Designing a minibinder for a Sedimenticola DUF971 domain-containing protein

Target sequence: MEKNPKPTDIILHQQAHTLELVFDNGKRFNLSWEYLRTFSPSKEVRARFGKERILVLDKQDVVLEQMKPIGNYALKLYFSDGHNSGLYDWRFLYELGVNQEQYWQDHLDRVAKLPAR

Starting binder: SEKAKAKALKQFEKAKEKAKKNKGNVIFSARFPLGPDDDDDDDGDLLSIEYTGSLEDFEKNAKKYLEFIYDWLKAKEEEEEQ

Here is the predicted structure of the unmutated complex.
């Protein structure tokens, strides 16, 4: 567990559609805009009050239009689909980086179970 | 600090002019020091912006990149004052 991860580099890849983060422990993560949007920490998406996380679909073409630092602890991300209600603090971004493969596979598994209707 | 903001703006404009001289795709890379000017040791508070693509797309977004840099520097200044 990284207690208080702090970024040392923030790299925006406009052509690759990724946000790359390097943290003060040397860990480096490349997070796609689709992944960031799909796992937004906003209240409308994240799990709350015993309810599962909202399954966010069809964000493969989303564009990260703007970023704003919020204090010295987070980024606010503005996406082309109008979503801007997620506050991505450094601990959450680090969590997304460490768990990227598992979280994305879990997402795909949930999507694969949807079409039975 | 205003001194850090002026330095960042100079680096940004220098990189932008260099990118304009490259016909075709733009390759922009800039690193912005976050510490005092006479401090040789960076405490790991670096901001890098890298872009590869058309000059048109870069210029469309350039103001947003600069605003992010200014907001970042402002946040670091407020942290140091506490």
């Amino acid at each position: 567990m990284e207690k208080n991860p702090k970024p040392t580099d923030i790299i925006l890849h406009q052509q690759a559609h990724t946000l790359e983060l390097v943290f003060d422990n040397g860990k480096r993560f490349n997070l796609s805009w689709e992944y960031l949007r799909t796992f937004s920490p906003s209240k409308e998406v994240r799990a709350r009050f015993g309810k599962e996380r909202i399954l966010v679909l069809d964000k493969q073409d989303v564009v990260l239009e703007q970023m704003k630092p919020i204090g010295n602890y987070a980024l606010k991300l503005y996406f082309s689909d109008g979503h801007n209600s997620g506050l991505y603090d450094w601990r959450f971004l680090y969590e997304l980086g460490v768990n990227q493969e598992q979280y994305w596979q879990d997402h795909l598994d949930r999507v694969a179970k949807l079409p039975a209707r | 600090s205003e001194k850090a903001k002026a330095k960042a703006l100079k680096q940004f404009e220098k990189a932008k002019e260099k990118a304009k001289k490259n016909k075709g795709n733009v390759i922009f890379s800039a690193r912005f020091p976050l510490g005092p000017d006479d401090d040789d040791d960076d405490d790991g508070d670096l901001l890098s912006i890298e872009y590869t693509g058309s000059l048109e797309d870069f210029e469309k977004n350039a103001k947003k990149y600069l605003e992010f840099i200014y907001d970042w520097l402002k946040a670091k200044e407020e942290e140091e004052e506490q």

All structures and effects described here are predictions from a structural model, and none has been verified by experiment.

1. Against the running best, here the starting binder, Y51N with F68Y likely loses on binding by a wide margin. Y51, on the binder's second strand, lies against target Q14, while F68, on its second helix, nestles among target M67, K68, P69 and L75. The variant cannot be placed reliably on the target. Burying a hydroxyl in that largely nonpolar patch could be costly, as could losing the ring at 51, but the effects are not separated.

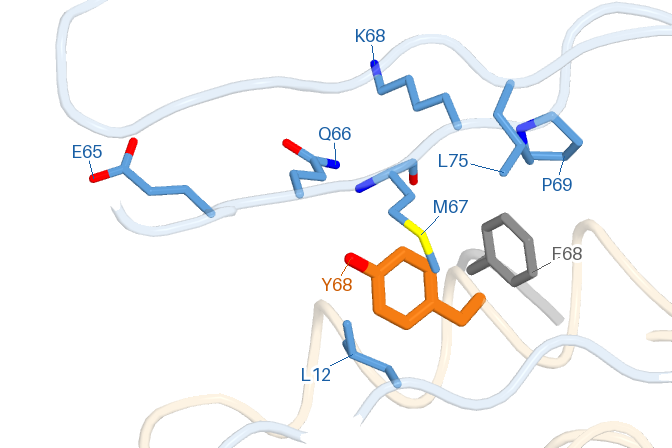
F68Y overlaid on the earlier pose near target M67, K68, P69 and L75, with the old side chain gray, the new one orange and target residues blue. In every panel, a dashed line is a polar contact in that particular model; the text follows the consensus of the predictions, so the two can differ.

2. I'd call S54D with F68W a predicted loser for binding. Binder S54 sits in a loop and only grazes target Q15, so the more obvious suspect is tryptophan, which may be too bulky for the space F68 fills. The model finds no dependable binding mode, and the added charge at 54 could also contribute.

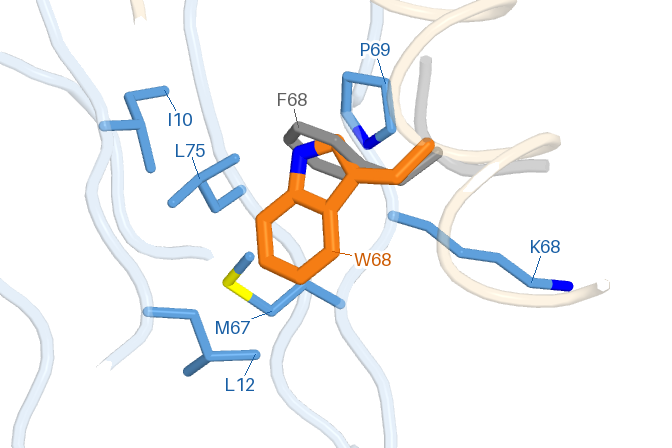
F68W overlaid on the earlier pose, with target I10, L12, M67, K68, P69 and L75.

3. R31Y with A75D is predicted to have a neutral influence on binding. Position 31, on the binder's first strand, makes no lasting target contact with either side chain. On the second helix, A75 rests on target G71, whereas aspartate only brushes G71 and P69. The binder gains packing against target P7, T8 and I10 but loses contacts with D9, L12 and Q14, plausibly an even trade. Neither substitution is kept.

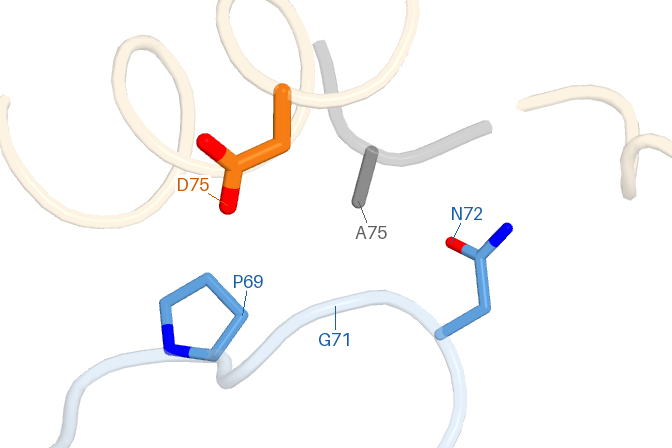
A75D beside target P69, G71 and N72.

4. Taken on its own, F68I appears to disfavor binding in the model, which no longer settles on a convincing complex. Isoleucine is hydrophobic, so greasiness alone seems insufficient here. Its shorter, branched side chain probably cannot span target M67, K68, P69 and L75 as the flat phenyl ring does.

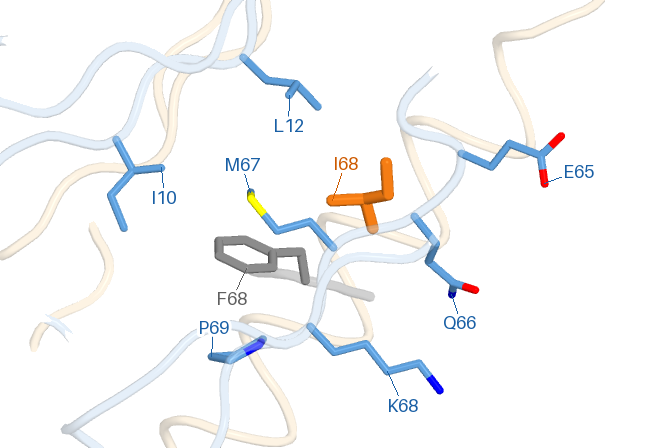
F68I among target I10, L12, M67, K68 and P69.

5. Against the running best, D45W likely ties on binding. Binder D45 lies in a loop that skims target K6 and T8, and tryptophan settles against T8. That peripheral contact seems to add little, and D45 stays.

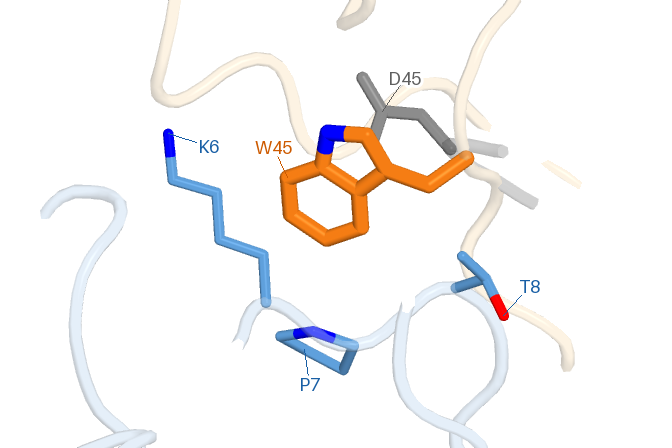
D45W beside target K6, P7 and T8.

6. I'd call E50M with F68I a heavy loser for predicted binding. E50, on the binder's second strand, leans on target I11, and the variant has no trustworthy pose. F68I is already unfavorable alone. The larger drop hints that methionine adds a cost, although it ought to suit an isoleucine neighbor, and the contacts offer no reason.

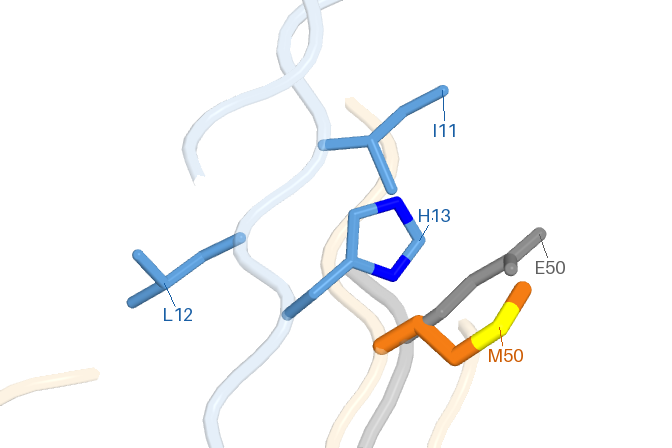
E50M overlaid on the earlier pose, with target I11, L12 and H13.

7. L46H with E67L, on the fringe of the binding region, is predicted to disfavor binding. On the binder's second strand, L46 has only glancing contact with target T8 and D9, as does E67, on the second helix, with target Q66. Such light contacts do not explain why the variant's placement becomes uncertain.

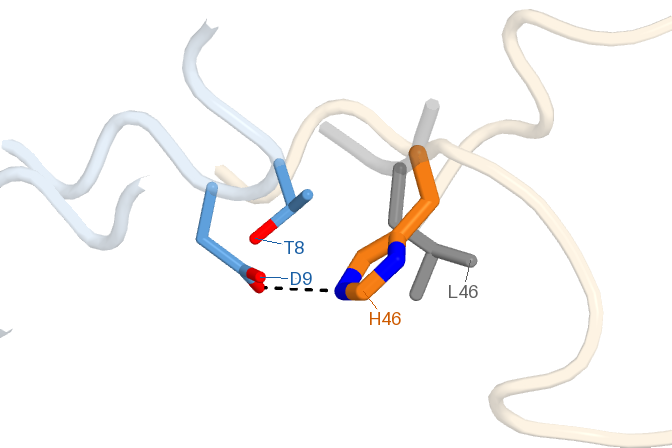
L46H near target T8 and D9.

8. Taken on its own, A30V appears to favor binding in the model, and it becomes the running best. Neither alanine nor valine at this first-strand position keeps contact with the target. Elsewhere, binder W72 gains packing and a backbone hydrogen bond with target N72, while the hydrogen bonds from binder S48 to target D9 and binder E79 to target N72 disappear. Valine suits strands and may firm up the binder's fold, an indirect benefit.

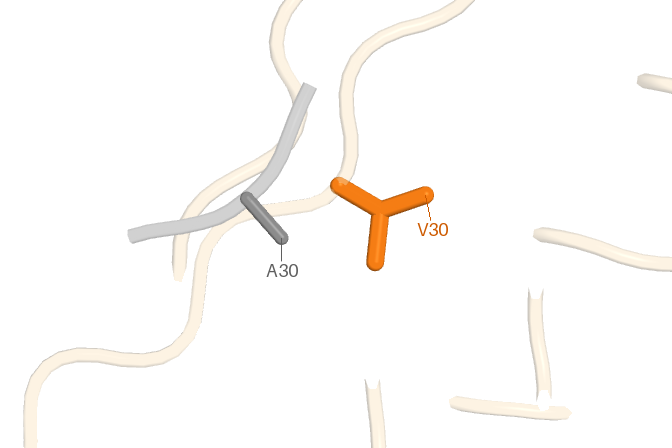
A30V with the old binder overlaid on the new pose, and no target residue near enough to draw.

9. Against the running best, D71N with K76N likely loses on binding. Both lie on the binder's second helix, where D71 presses on target P69 and K76 has a backbone hydrogen bond with target N72. The asparagines make only faint contacts, 71 with target Q66 and K68, and 76 with P69. Other links to target Q66, G71 and N72 also go, suggesting that the helix sits less snugly, though neither substitution can be singled out.

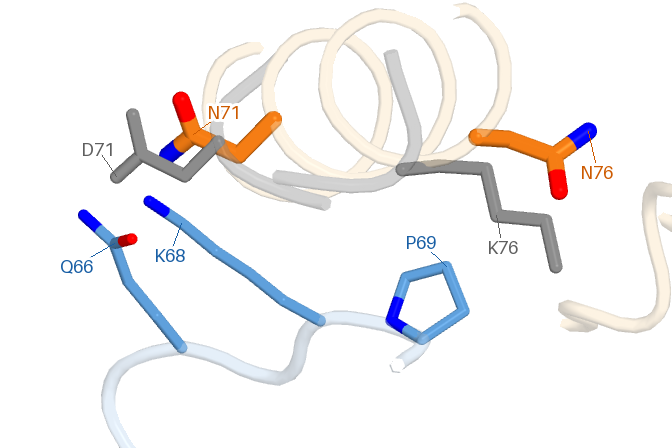
D71N and K76N near target Q66, K68 and P69, with the old binder overlaid on the new pose.

10. I'd call T52Y neutral for predicted binding. Binder T52, on the second strand, forms backbone hydrogen bonds with target L12 and Q14 and a further hydrogen bond to H13. Tyrosine keeps the backbone pairing and exchanges the H13 bond for packing against I11 and H13. The exchange seems even, and T52 stays for now.

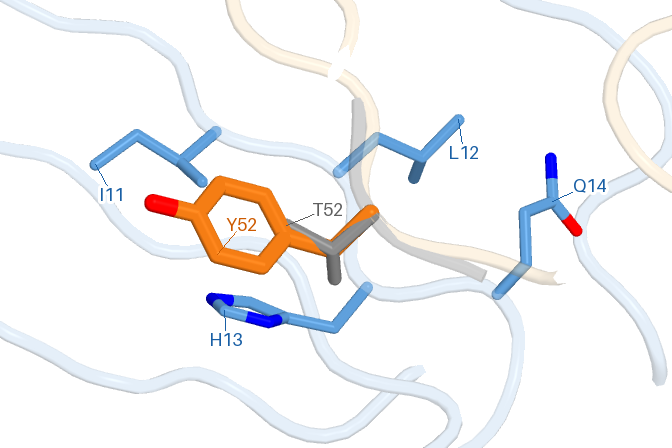
T52Y beside target I11, L12, H13 and Q14.

11. S48T, within the binder's pairing strand, is predicted to favor binding and joins A30V in the running best. Serine and threonine both make backbone hydrogen bonds with target T8 and I10 and lie against D9. With the contacts unchanged, the gain may come from threonine's stronger preference for a strand conformation.

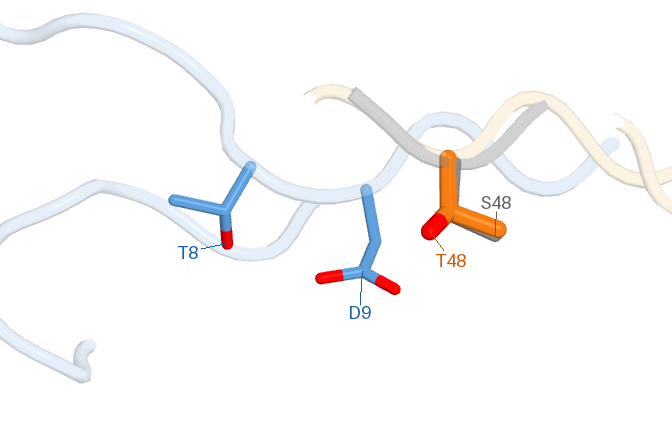
S48T beside target T8 and D9.

12. Taken together, Y51L and F68S appear to disfavor binding strongly, and the model yields no credible complex. In the running best, binder Y51 rests on target L12, and F68 still covers M67, K68, P69 and L75. Both rings are removed, and small, polar serine would leave the patch under F68 largely unfilled. That fits the earlier results at 68, although Y51L may share the blame.

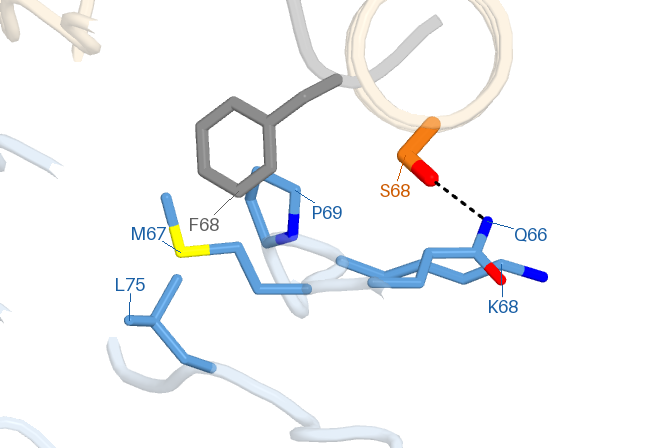
F68S among target Q66, M67, K68, P69 and L75.

13. Against the running best, E50S likely ties on binding. Like glutamate, serine at this strand position pairs with the backbone of target I10 and L12 and touches I11. Contacts with target D9, Q66 and N72 lapse elsewhere without evident cost. The backbone seems to matter more here than the charge, and E50 is retained.

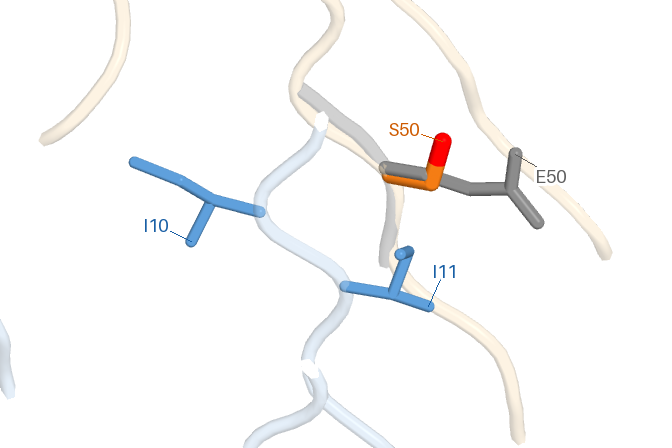
E50S beside target I10 and I11.

14. I'd call N25E with T52V a predicted winner for binding, and both enter the running best. In a binder loop, N25 hydrogen-bonds to target Q15, while glutamate makes no steady contact in this design. V52 preserves the strand pairing and packs against target H13 instead of hydrogen-bonding to it. On the second helix, D57 and E67 gain hydrogen bonds to target Q15 and Q66, and D71 forms a salt bridge with target K68, while contacts with target G71 and N72 fade. The benefit could come from either substitution, perhaps through this shift along the helix.

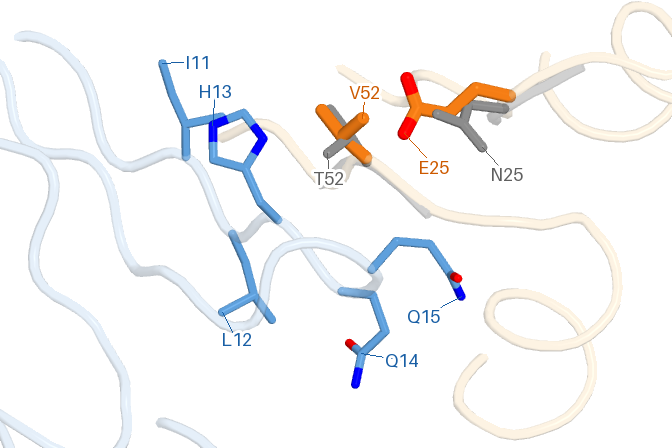
T52V and N25E with target I11, L12, H13, Q14 and Q15.

15. V52T with W72Y, both within the binding region, is predicted to disfavor binding sharply. Threonine restores the hydrogen bond to target H13. On the second helix, binder W72 reaches target P69 and W90, but the smaller tyrosine reaches only P69. The salt bridge to target K68 also breaks, although binder A75 regains contact with G71. Losing the W90 contact is a plausible cause, but the reversal at 52 may contribute.

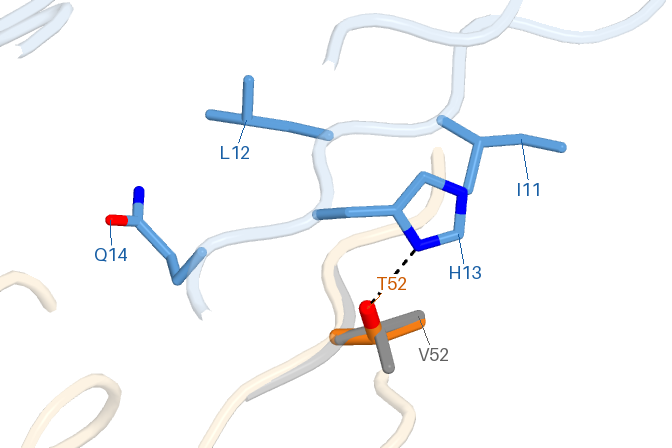
V52T beside target I11, L12, H13 and Q14.

16. Taken as a pair, L46F and V52L appear to favor binding in the model, and both are carried forward. On the binder's second strand, phenylalanine at 46 only skims target T8, as leucine does. L52 keeps valine's backbone bonds to target L12 and Q14 and its packing on H13. The new contact is between binder F68 and target I10, which suggests that the ring seats more fully. Which substitution brings this about is unresolved.

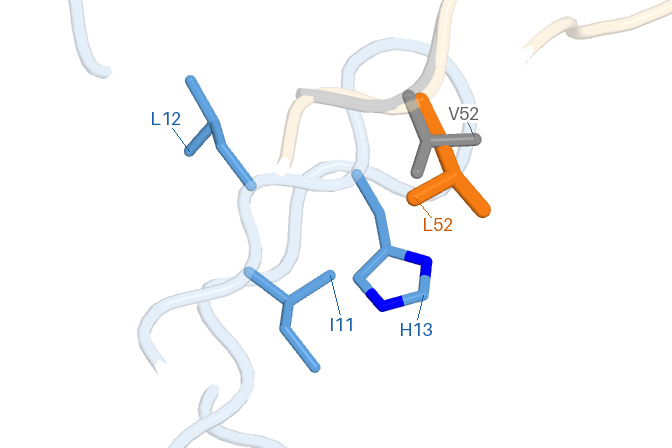
V52L beside target I11, L12 and H13.

17. Against the running best, D71E likely loses on binding. Glutamate still lies against target P69, but the salt bridge to target K68 is gone. Binder F68 also loses target I10, and binder E25 loses a hydrogen bond it has by now formed with the backbone of target Q15. The charge is the same, so the extra methylene probably misplaces the carboxylate. D71 stays.

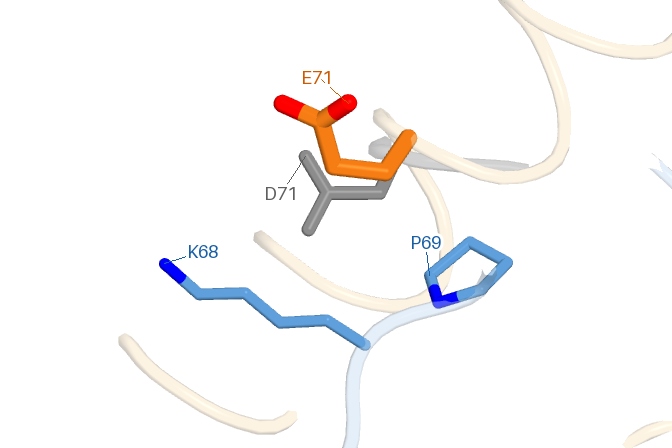
D71E beside target K68 and P69.

Design 16 is the best overall. It carries N25E, A30V, L46F, S48T and T52L, and is predicted to bind far better than the starting binder, with a confidently modelled interface.

Final binder: SEKAKAKALKQFEKAKEKAKKNKGEVIFSVRFPLGPDDDDDDDGDFLTIEYLGSLEDFEKNAKKYLEFIYDWLKAKEEEEEQ

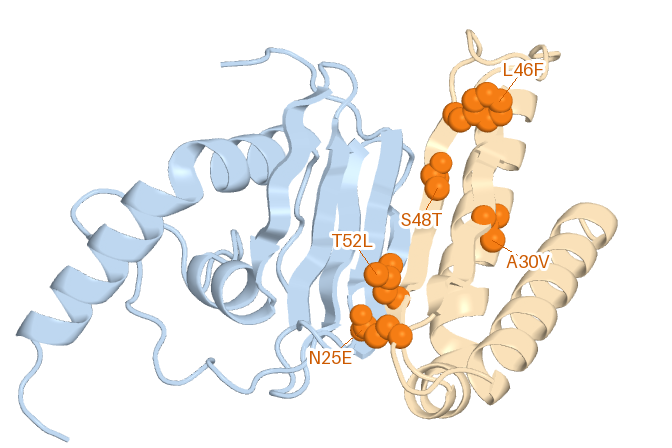
The final complex, with the target pale blue, the binder pale orange and side chains that differ from the start as orange spheres.

The predictions favor a binder that pairs a strand with target T8 through Q14, using the backbone at positions 48, 50 and 52. Threonine is preferred to serine at 48, and either glutamate or serine serves at 50. Valine and leucine at 52, against target H13, each appear in improved designs, though always with a second substitution, while tyrosine brings no gain. Behind the interface, valine is preferred to alanine at 30.

On the binder's helix, the predictions favor phenylalanine at 68 against target I10, M67, K68, P69 and L75, aspartate at 71 beside target K68, and tryptophan at 72 across target P69 and W90. They argue against isoleucine at 68 and glutamate at 71, each unfavorable alone. Designs with tyrosine, tryptophan or serine at 68, asparagine at 71, tyrosine at 72 or no ring at 51 also fare worse, although those changes come only in pairs. Extra bulk in the loop at 45 offers no predicted benefit.